# Nanobody substitutions against a Bacteroidota cystatin domain-containing protein

Target, a cystatin domain-containing protein from Bacteroidota (possibly a single domain of it): METQELVVGGWTKYHTLTPEDQKVFNEAMQGLVGVNYKPQEVSTQLVNGTNYRFKCLASLPGGSQVVWEAIVEIYAPINGNPHIVSIHRI

Starting nanobody (VHH): QVQLQESGGGLVQPGGSLRLSCAASGRVSRIHSDSWFRQAPGKEREFVAVALPDEGQYFYADSVQGRFTVSRDDAKNTVYLQMNSLKPEDTAVYYCAIDFTSPHEPSPHYWGQGTQVTVSA

The two are predicted to dock like this:
């Protein structure tokens, strides 16, 4: 059971993605072209909707061996489509 | 909506140089990445280069590493691709693409219309 303790407005500890987390990531990232992001773990915050922080492995298209880590922040409103809030390297 | 205008393409001899520009106009949010792609006749569109402005990072496909350089003029919302030591294999339509982030609205991505680069004797 994926039960998490939250303080109102608090963030969960990082955990592996559920199918729902993966769906949110895929919807928000659809069409992004410059860098490939593969989510490894996610932290969530319950708001009016849900804020997500995905720890991702990032890479370049076209077979480059360059790899780094990044946080992809996504907001999923209760009604509407998830979207990228920010992306930054860690 | 954001509109992208590429320019600077043309015909050049092998070993020559061109500088492509991609100017963004309209309401421009925080840019996550500025990318260049190219598509040669009969080939799939392939990655050329990306700038990650917030990270100060620039990456290149192996086929252009050391010959192509990306730069930005933030005041003009313009990204450049300096192409040196051009080869016939660089012949393609070059496209710029911009991905955005925004805390308040969907993060769209945009493609330019493309500019032709032809490298031949």
């Amino acid at each position: 059971m994926e039960t998490q303790e939250l303080v109102v407005g608090g963030w969960t500890k990082y955990h592996t993605l559920t199918p729902e987390d993966q769906k949110v990531f895929n919807e928000a990232m659809q069409g992004l072209v410059g860098v490939n992001y593969k989510p490894q773990e996610v932290s969530t915050q319950l708001v009016n909707g849900t804020n997500y922080r995905f720890k991702c492995l990032a890479s370049l298209p076209g077979g480059s061996q360059v790899v780094w880590e990044a946080i992809v922040e996504i907001y999923a409103p209760i009604n509407g489509n998830p979207h990228i809030v920010s992306i930054h390297r860690i | 909506q954001v509109q992208l205008q590429e320019s600077g393409g043309g015909l050049v001899q092998p070993g020559g140089s061109l500088r492509l520009s991609c100017a963004a106009s309209g309401r421009v949010s925080r840019i996550h990445s500025d990318s260049w792609f190219r598509q040669a006749p009969g080939k799939e569109r392939e990655f050329v280069a990306v700038a990650l402005p917030d990270e100060g990072q620039y990456f290149y496909a192996d086929s252009v590493q050391g010959r192509f350089t990306v730069s930005r003029d933030d005041a003009k919302n313009t990204v450049y691709l300096q192409m040196n030591s051009l080869k016939p294999e660089d012949t393609a339509v070059y496209y710029c693409a911009i991905d955005f982030t925004s805390p308040h609205e969907p993060s769209p991505h945009y493609w330019g219309q493309g500019t032709q680069v032809t490298v031949s004797a």

Numbering runs sequentially along each chain, with no antibody scheme. Residues are the binder's unless assigned to the target.

The site joined the target's loop around G31–G34, its strand from H83 to R89, and a patch formed by L60, P61, V66 and W68. At the start, CDR3 met the loop and strand, CDR2 reached the patch and the strand's end, and CDR1 touched target Y37 and I87. Framework residues F37, F47 and W111 added aromatic contacts.

All structures and binding outcomes here were computed by a model, not measured. Each design was built on and compared with the baseline, the best design up to that point.

## Design 1: T101→L

T101, in CDR3, lay against target I84, V85 and S86. With leucine there, predicted affinity was higher, and this design became the baseline. L101 kept only the contact with target I84. A larger, fully nonpolar side chain probably suited that isoleucine better than threonine had.

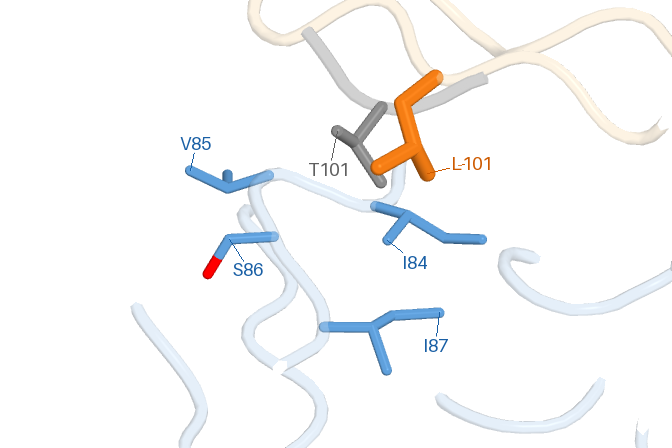
T101→L beside target I84–I87, with the old side chain gray, the new one orange and target residues blue. The close-ups each come from a single predicted structure, whose polar contacts are dashed; only those that persist from model to model count as bonds in the text.

## Design 2: D99→N + E105→G

In CDR3, D99 touched target L32 and V33 and hydrogen-bonded to the backbone of target V33 and G34. E105 only grazed target H83.

The pair came out ahead in the prediction and was carried forward. N99 kept the contact with target L32 and the bond to target V33, while G105 bonded to target H83 through its backbone. Removing charge beside a nonpolar loop may have helped, as may glycine's flexibility, but the two effects were not separated.

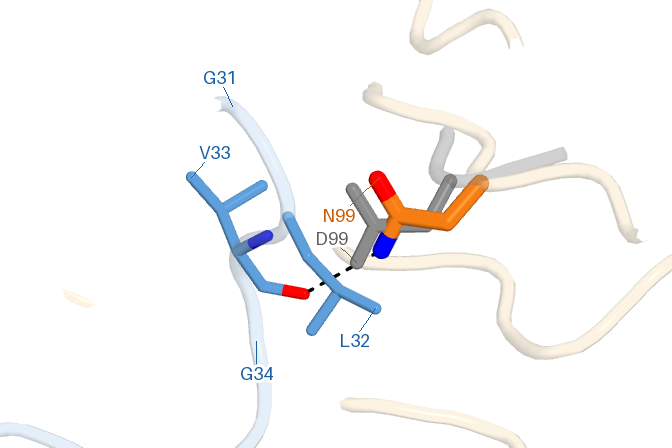
D99→N beside target G31–G34.

## Design 3: E55→D

E55, in CDR2, rested on target R89 and hydrogen-bonded to its backbone. Shortening it was predicted to be neutral, so the baseline stood. D55 made both interactions, suggesting that either acid could reach.

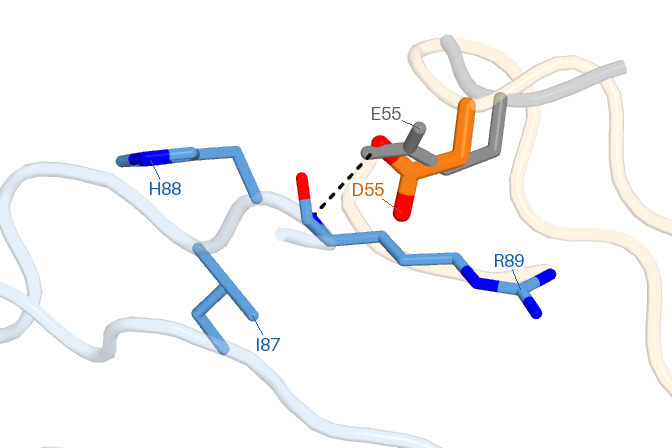
E55→D beside target I87, H88 and R89.

## Design 4: H32→L + P106→R + S107→L

H32, in CDR1, touched target L32, Y37 and I87 and hydrogen-bonded to that tyrosine. In CDR3, P106 brushed target H83, and S107 lay on target I84, bonding to its backbone.

Predicted binding was reduced, and the design was dropped. Binder L32 retained only target I87. R106 and the backbone of L107 both bonded to target Q30, and L107 touched target L32 and I84. Meanwhile, F37, F47 and V50 all lost target G34, so the new CDR3 contacts may have come at the cost of a shifted fit.

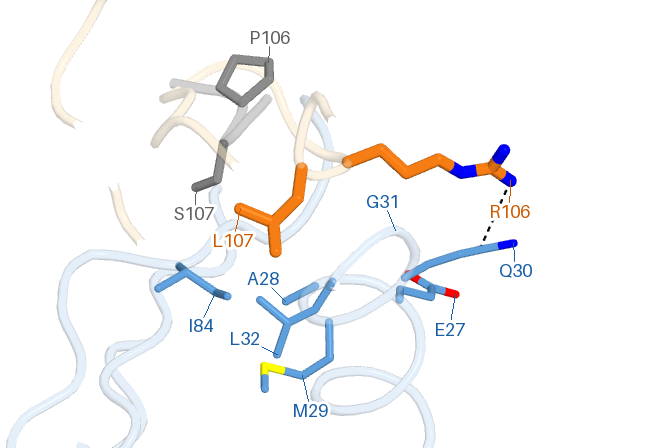
S107→L and P106→R beside target E27–L32 and I84.

## Design 5: L52→R + Q57→T + H104→S + P106→N

In CDR2, L52 sat against target W68, and Q57 touched and hydrogen-bonded to target R89. H104 and P106 skimmed target H83.

Predicted affinity was far lower, and the baseline was kept. The model could not place this binder reliably. Putting a positive charge beside the tryptophan, near the target's own arginine, was one plausible cause among the four changes.

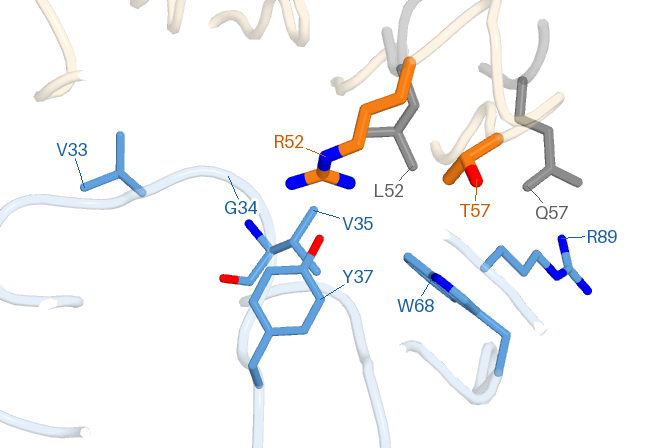
L52→R and Q57→T, overlaid on the earlier pose, near target V33–V35, Y37, W68 and R89.

## Design 6: E55→D + H104→S + P106→R

E55 contacted target R89 and its backbone, while H104 and P106 lay at the fringe of target H83. Predicted binding was essentially unchanged, and nothing was adopted. D55 preserved the glutamate's interactions, S104 stayed peripheral, and R106 found no lasting partner, leaving the interface much as before.

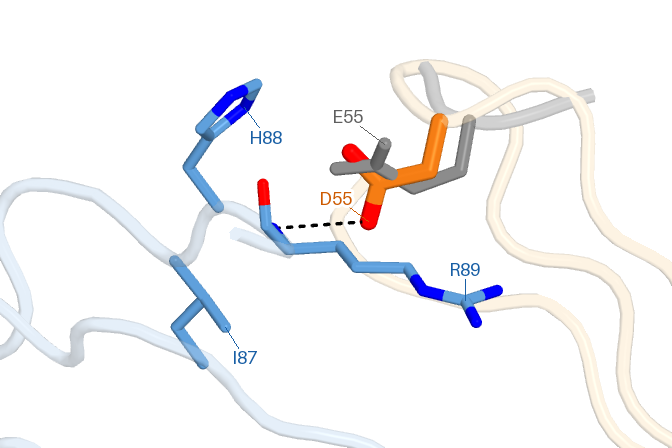
E55→D next to target I87–R89.

## Design 7: D34→A + E55→D + S107→L

D34, in CDR1, had no stable target contact. E55 touched target R89 and S107 touched target I84, each bonding to its partner's backbone.

This design came out behind in the prediction and was set aside. A34 made no lasting contact, D55 let go of the target, and L107 touched target I84 without the hydrogen bond. H32 also lost target Y37. Since E55→D alone had been neutral, the other substitutions, or the combination, probably disturbed the fit.

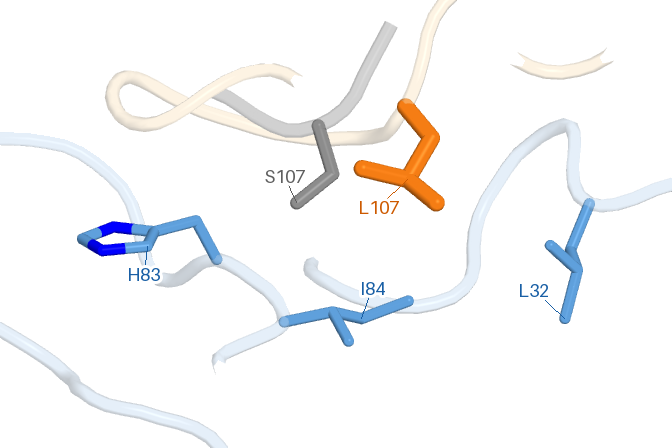
S107→L beside target L32, H83 and I84.

## Design 8: H32→L + E55→D + Q57→A + P106→R

H32 bonded to target Y37 and touched target L32 and I87. E55 and Q57 both bonded to target R89, and P106 grazed target H83.

The combination was superior by the score and became the baseline. Binder L32 now lay against target I84 and I87, a natural match for leucine. D55 kept its bond and added target H88, A57 still touched target R89, and R106 bonded to target Q30. Better nonpolar packing may have outweighed the lost hydrogen bonds. However, H32→L and P106→R had also appeared in design 4, so any benefit seemed to depend on context.

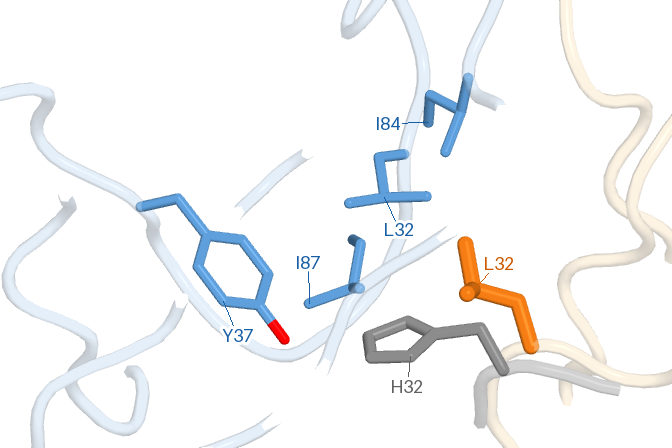
H32→L among target L32, Y37, I84 and I87.

## Design 9: S33→N + P103→R + H109→V

S33, in CDR1, was just within reach of target V33, as P103 in CDR3 was of target H83. H109, also in CDR3, touched target G31 and V33 and bonded to the glycine's backbone.

Predicted binding was improved, and all three substitutions were kept. N33 bonded to the backbone of target V33, while R103 lay against target H83 and bonded to it through its own backbone. V109 made little contact, but N99 picked up a bond to target G31. Asparagine's longer reach and the backbone NH gained by replacing proline may both have contributed.

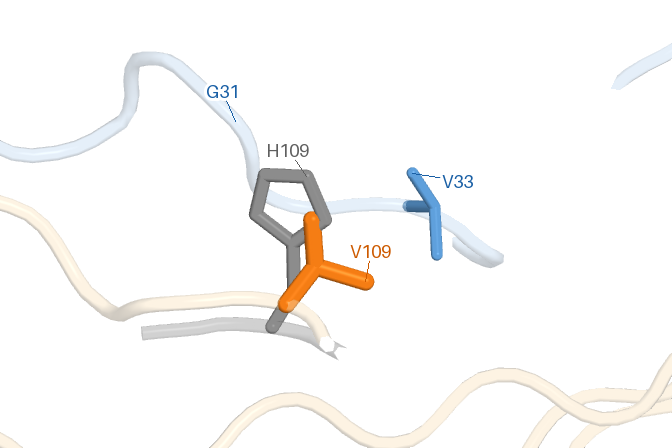
H109→V beside target G31 and V33.

## Design 10: N33→V + S35→Y + N99→V + R106→T

N33 bonded to the backbone of target V33, and N99 to that of target G31 and V33. S35, in CDR1, skimmed target V33 and G34. R106 bonded to target Q30 and formed a salt bridge with target E27.

The set was predicted to be strongly deleterious and was discarded. No dependable pose emerged. Valine side chains cannot hydrogen-bond, threonine cannot form a salt bridge, and tyrosine may have crowded the target loop, so several explanations remained open.

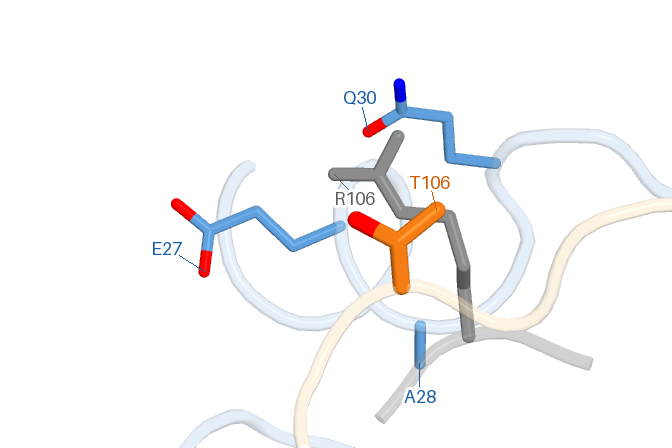
R106→T beside target E27, A28 and Q30.

## Design 11: Y58→T + S107→L

Y58, in CDR2, had no consistent target contact, and S107 lightly touched target A28, Q30, G31 and I84. The pair was inferior by the score, leaving the baseline in place.

T58 remained out of contact. L107 met target L32 and I84 and made a backbone bond with target Q30, but R106 lost its own bond to that glutamine. D55 traded its backbone bond with target R89 for a salt bridge. The leucine may have displaced existing interactions, though an indirect effect of Y58→T was also possible.

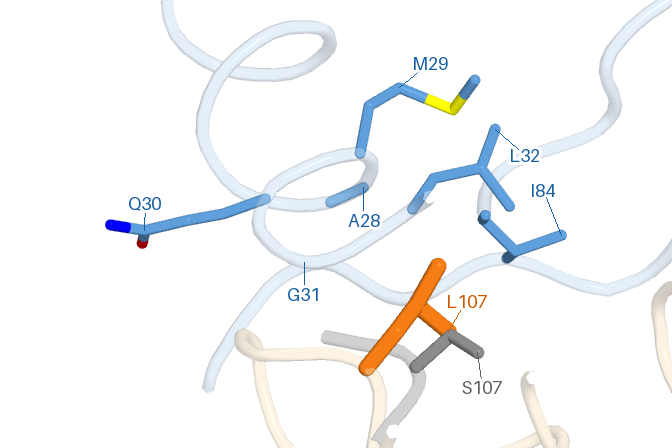
S107→L beside target A28–L32 and I84.

## Design 12: H104→S + S107→L + P108→V

H104 grazed target N81, S107 sat loosely by target A28, Q30, G31 and I84, and P108 had no stable contact.

The prediction came out about level, so the baseline stayed. S104 and V108 contributed little contact. L107 nestled against target M29, L32 and I84, but binder L32 lost target I84 and N99 lost its bond to target G31. Gains and losses may have cancelled.

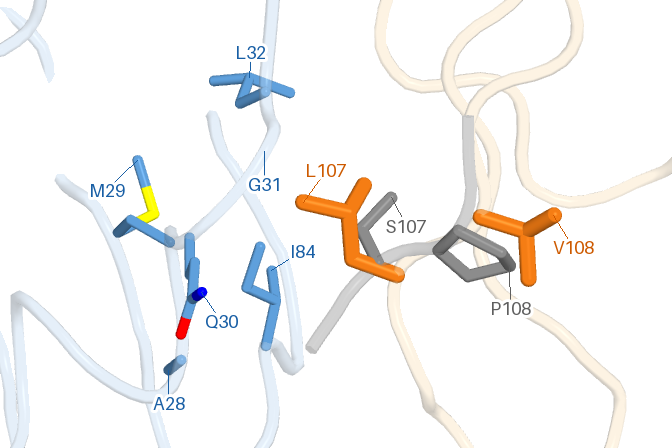
S107→L and P108→V near target A28–L32 and I84.

## Design 13: V50→M + N99→Y + S102→Q + R103→T

V50, in CDR2, rested on target G34 and V35, and N99 bonded to the backbone of target G31 and V33. S102 brushed target H83 and I84, while R103 engaged target H83.

This design fell far behind in the prediction and was not kept. Its placement was too uncertain to assign contacts. Larger side chains at 50 and 99 may not have fitted against the target loop.

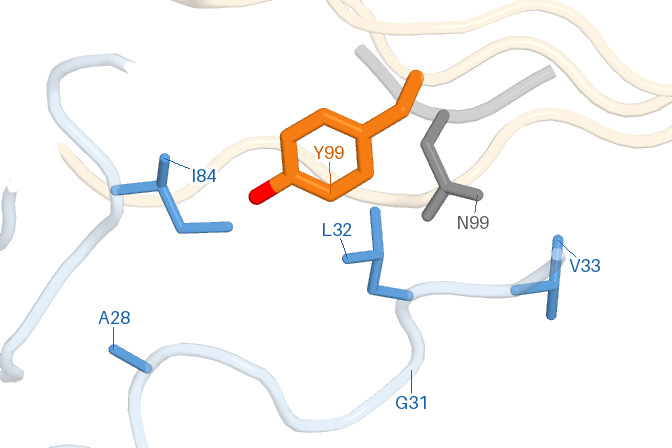
N99→Y near target A28, G31–V33 and I84.

## Design 14: D54→A

D54, in CDR2, made only glancing contact with target I87. Predicted affinity was about the same with alanine, and the baseline was retained. A54 was equally peripheral, suggesting that the charge mattered little.

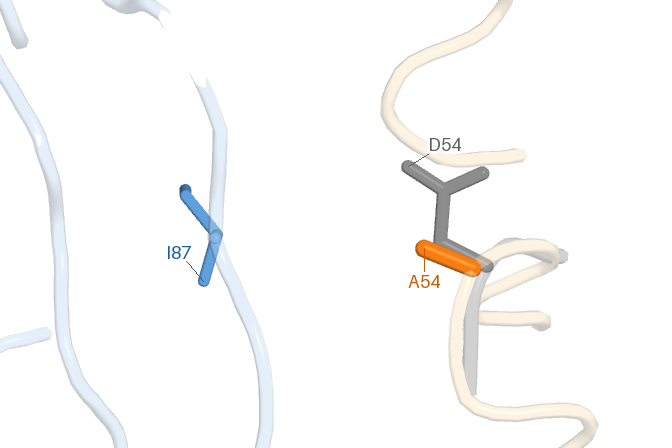
D54→A beside target I87.

## Design 15: F59→N + A97→I + N99→D + V109→G

F59, in CDR2, spanned target L60, V66, W68 and R89. N99 bonded to the backbone of target G31 and V33. A97 just reached target V33, and V109 skimmed target G31 and V33.

Predicted binding was greatly reduced, and the design was dropped. The model settled on no trustworthy complex. Losing the aromatic ring from a largely hydrophobic patch was a likely contributor. D99 alone seemed an insufficient explanation, since the starting design had docked with it.

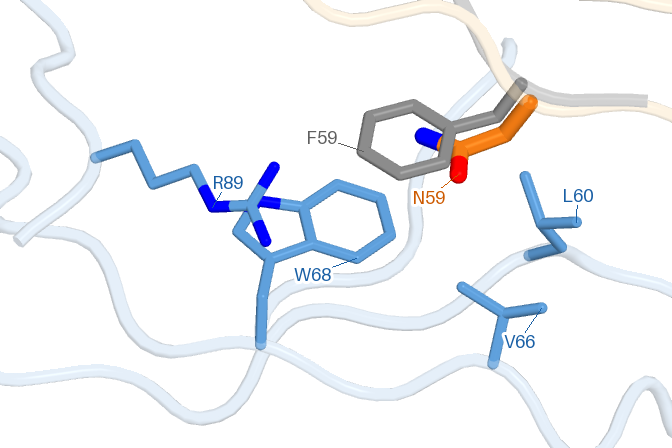
F59→N among target L60, V66, W68 and R89.

## Design 16: H104→S

H104 lay at the edge of the interface, brushing target N81. Serine was predicted to be neutral and was not adopted. S104 bonded to target N81 through its backbone, which suggested that the side chain had little role.

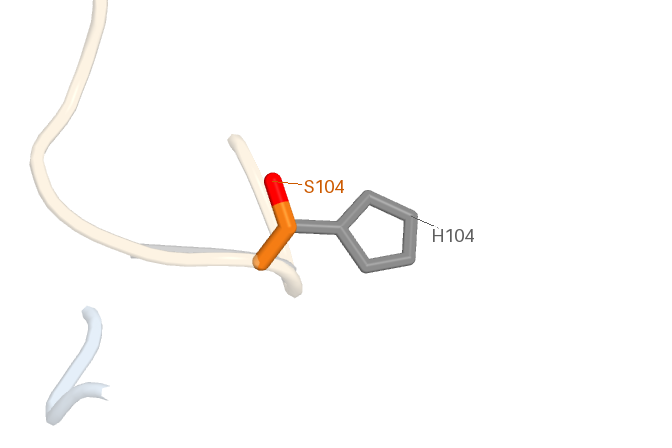
H104→S, with no target residue close enough to be drawn.

## Design 17: S35→F + R106→H + S107→R

S35 lightly touched target V33 and G34, R106 engaged target E27 and Q30, and S107 grazed target A28, Q30, G31 and I84.

The design was far inferior by the score, and the baseline held. No reliable pose was found. As in design 10, an aromatic at 35 coincided with loss of R106. Crowding seemed plausible because earlier designs had docked without that arginine, but the effects were not separated.

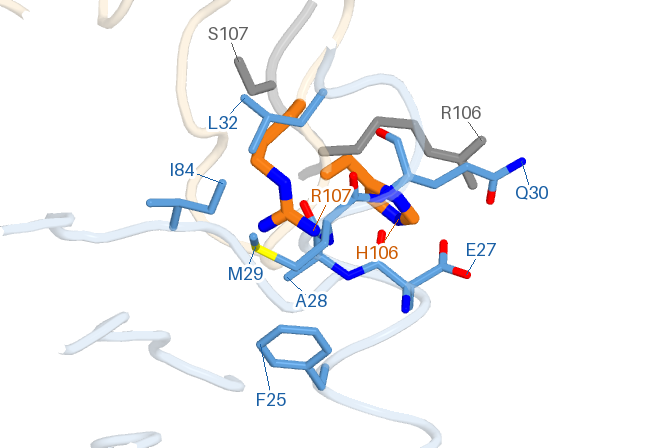
S107→R and R106→H, overlaid on the earlier pose, near target F25, E27–Q30, L32 and I84.

## The final design

The best design overall was design 9: QVQLQESGGGLVQPGGSLRLSCAASGRVSRILNDSWFRQAPGKEREFVAVALPDDGAYFYADSVQGRFTVSRDDAKNTVYLQMNSLKPEDTAVYYCAINFLSRHGRSPVYWGQGTQVTVSA

It carried H32→L + S33→N + E55→D + Q57→A + D99→N + T101→L + P103→R + E105→G + P106→R + H109→V. Its predicted affinity was far higher than the starting nanobody's, and its interface was modelled with confidence.

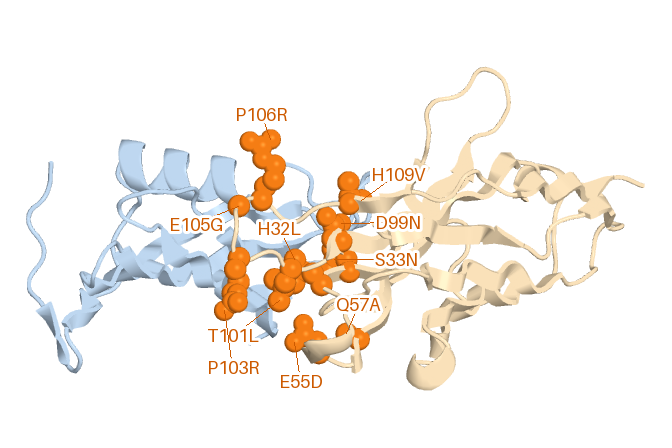
The whole final complex, with the target pale blue, the binder pale orange and side chains that differ from the start as orange spheres.

## What this target wants from a binder

The predictions favor nonpolar side chains against target I84 and I87. Leucine at 101 was the only substitution predicted to be beneficial on its own, and leucine at 32 joined it in the final design. They also favor keeping F59 on the patch around target W68, with F37, F47, V50 and W111 around target V33–V35.

The exposed backbone of target G31 and V33 appears to suit compact, neutral hydrogen-bonding partners, here N33 and N99. At the edges, the favored design placed R106 by target E27 and Q30, R103 against target H83, and an acid at 55 by target R89, where aspartate and glutamate had scored alike. Positions 54 and 104 tolerated the small residues tried.

The predictions argue against aromatics at 35, replacing N99, arginine at 52 and losing the ring at 59, although each was tested only alongside other substitutions. Leucine at 107 made new contacts, yet none of the designs carrying it came out ahead in the prediction, so a new contact is best judged together with what the rest of the interface gives up.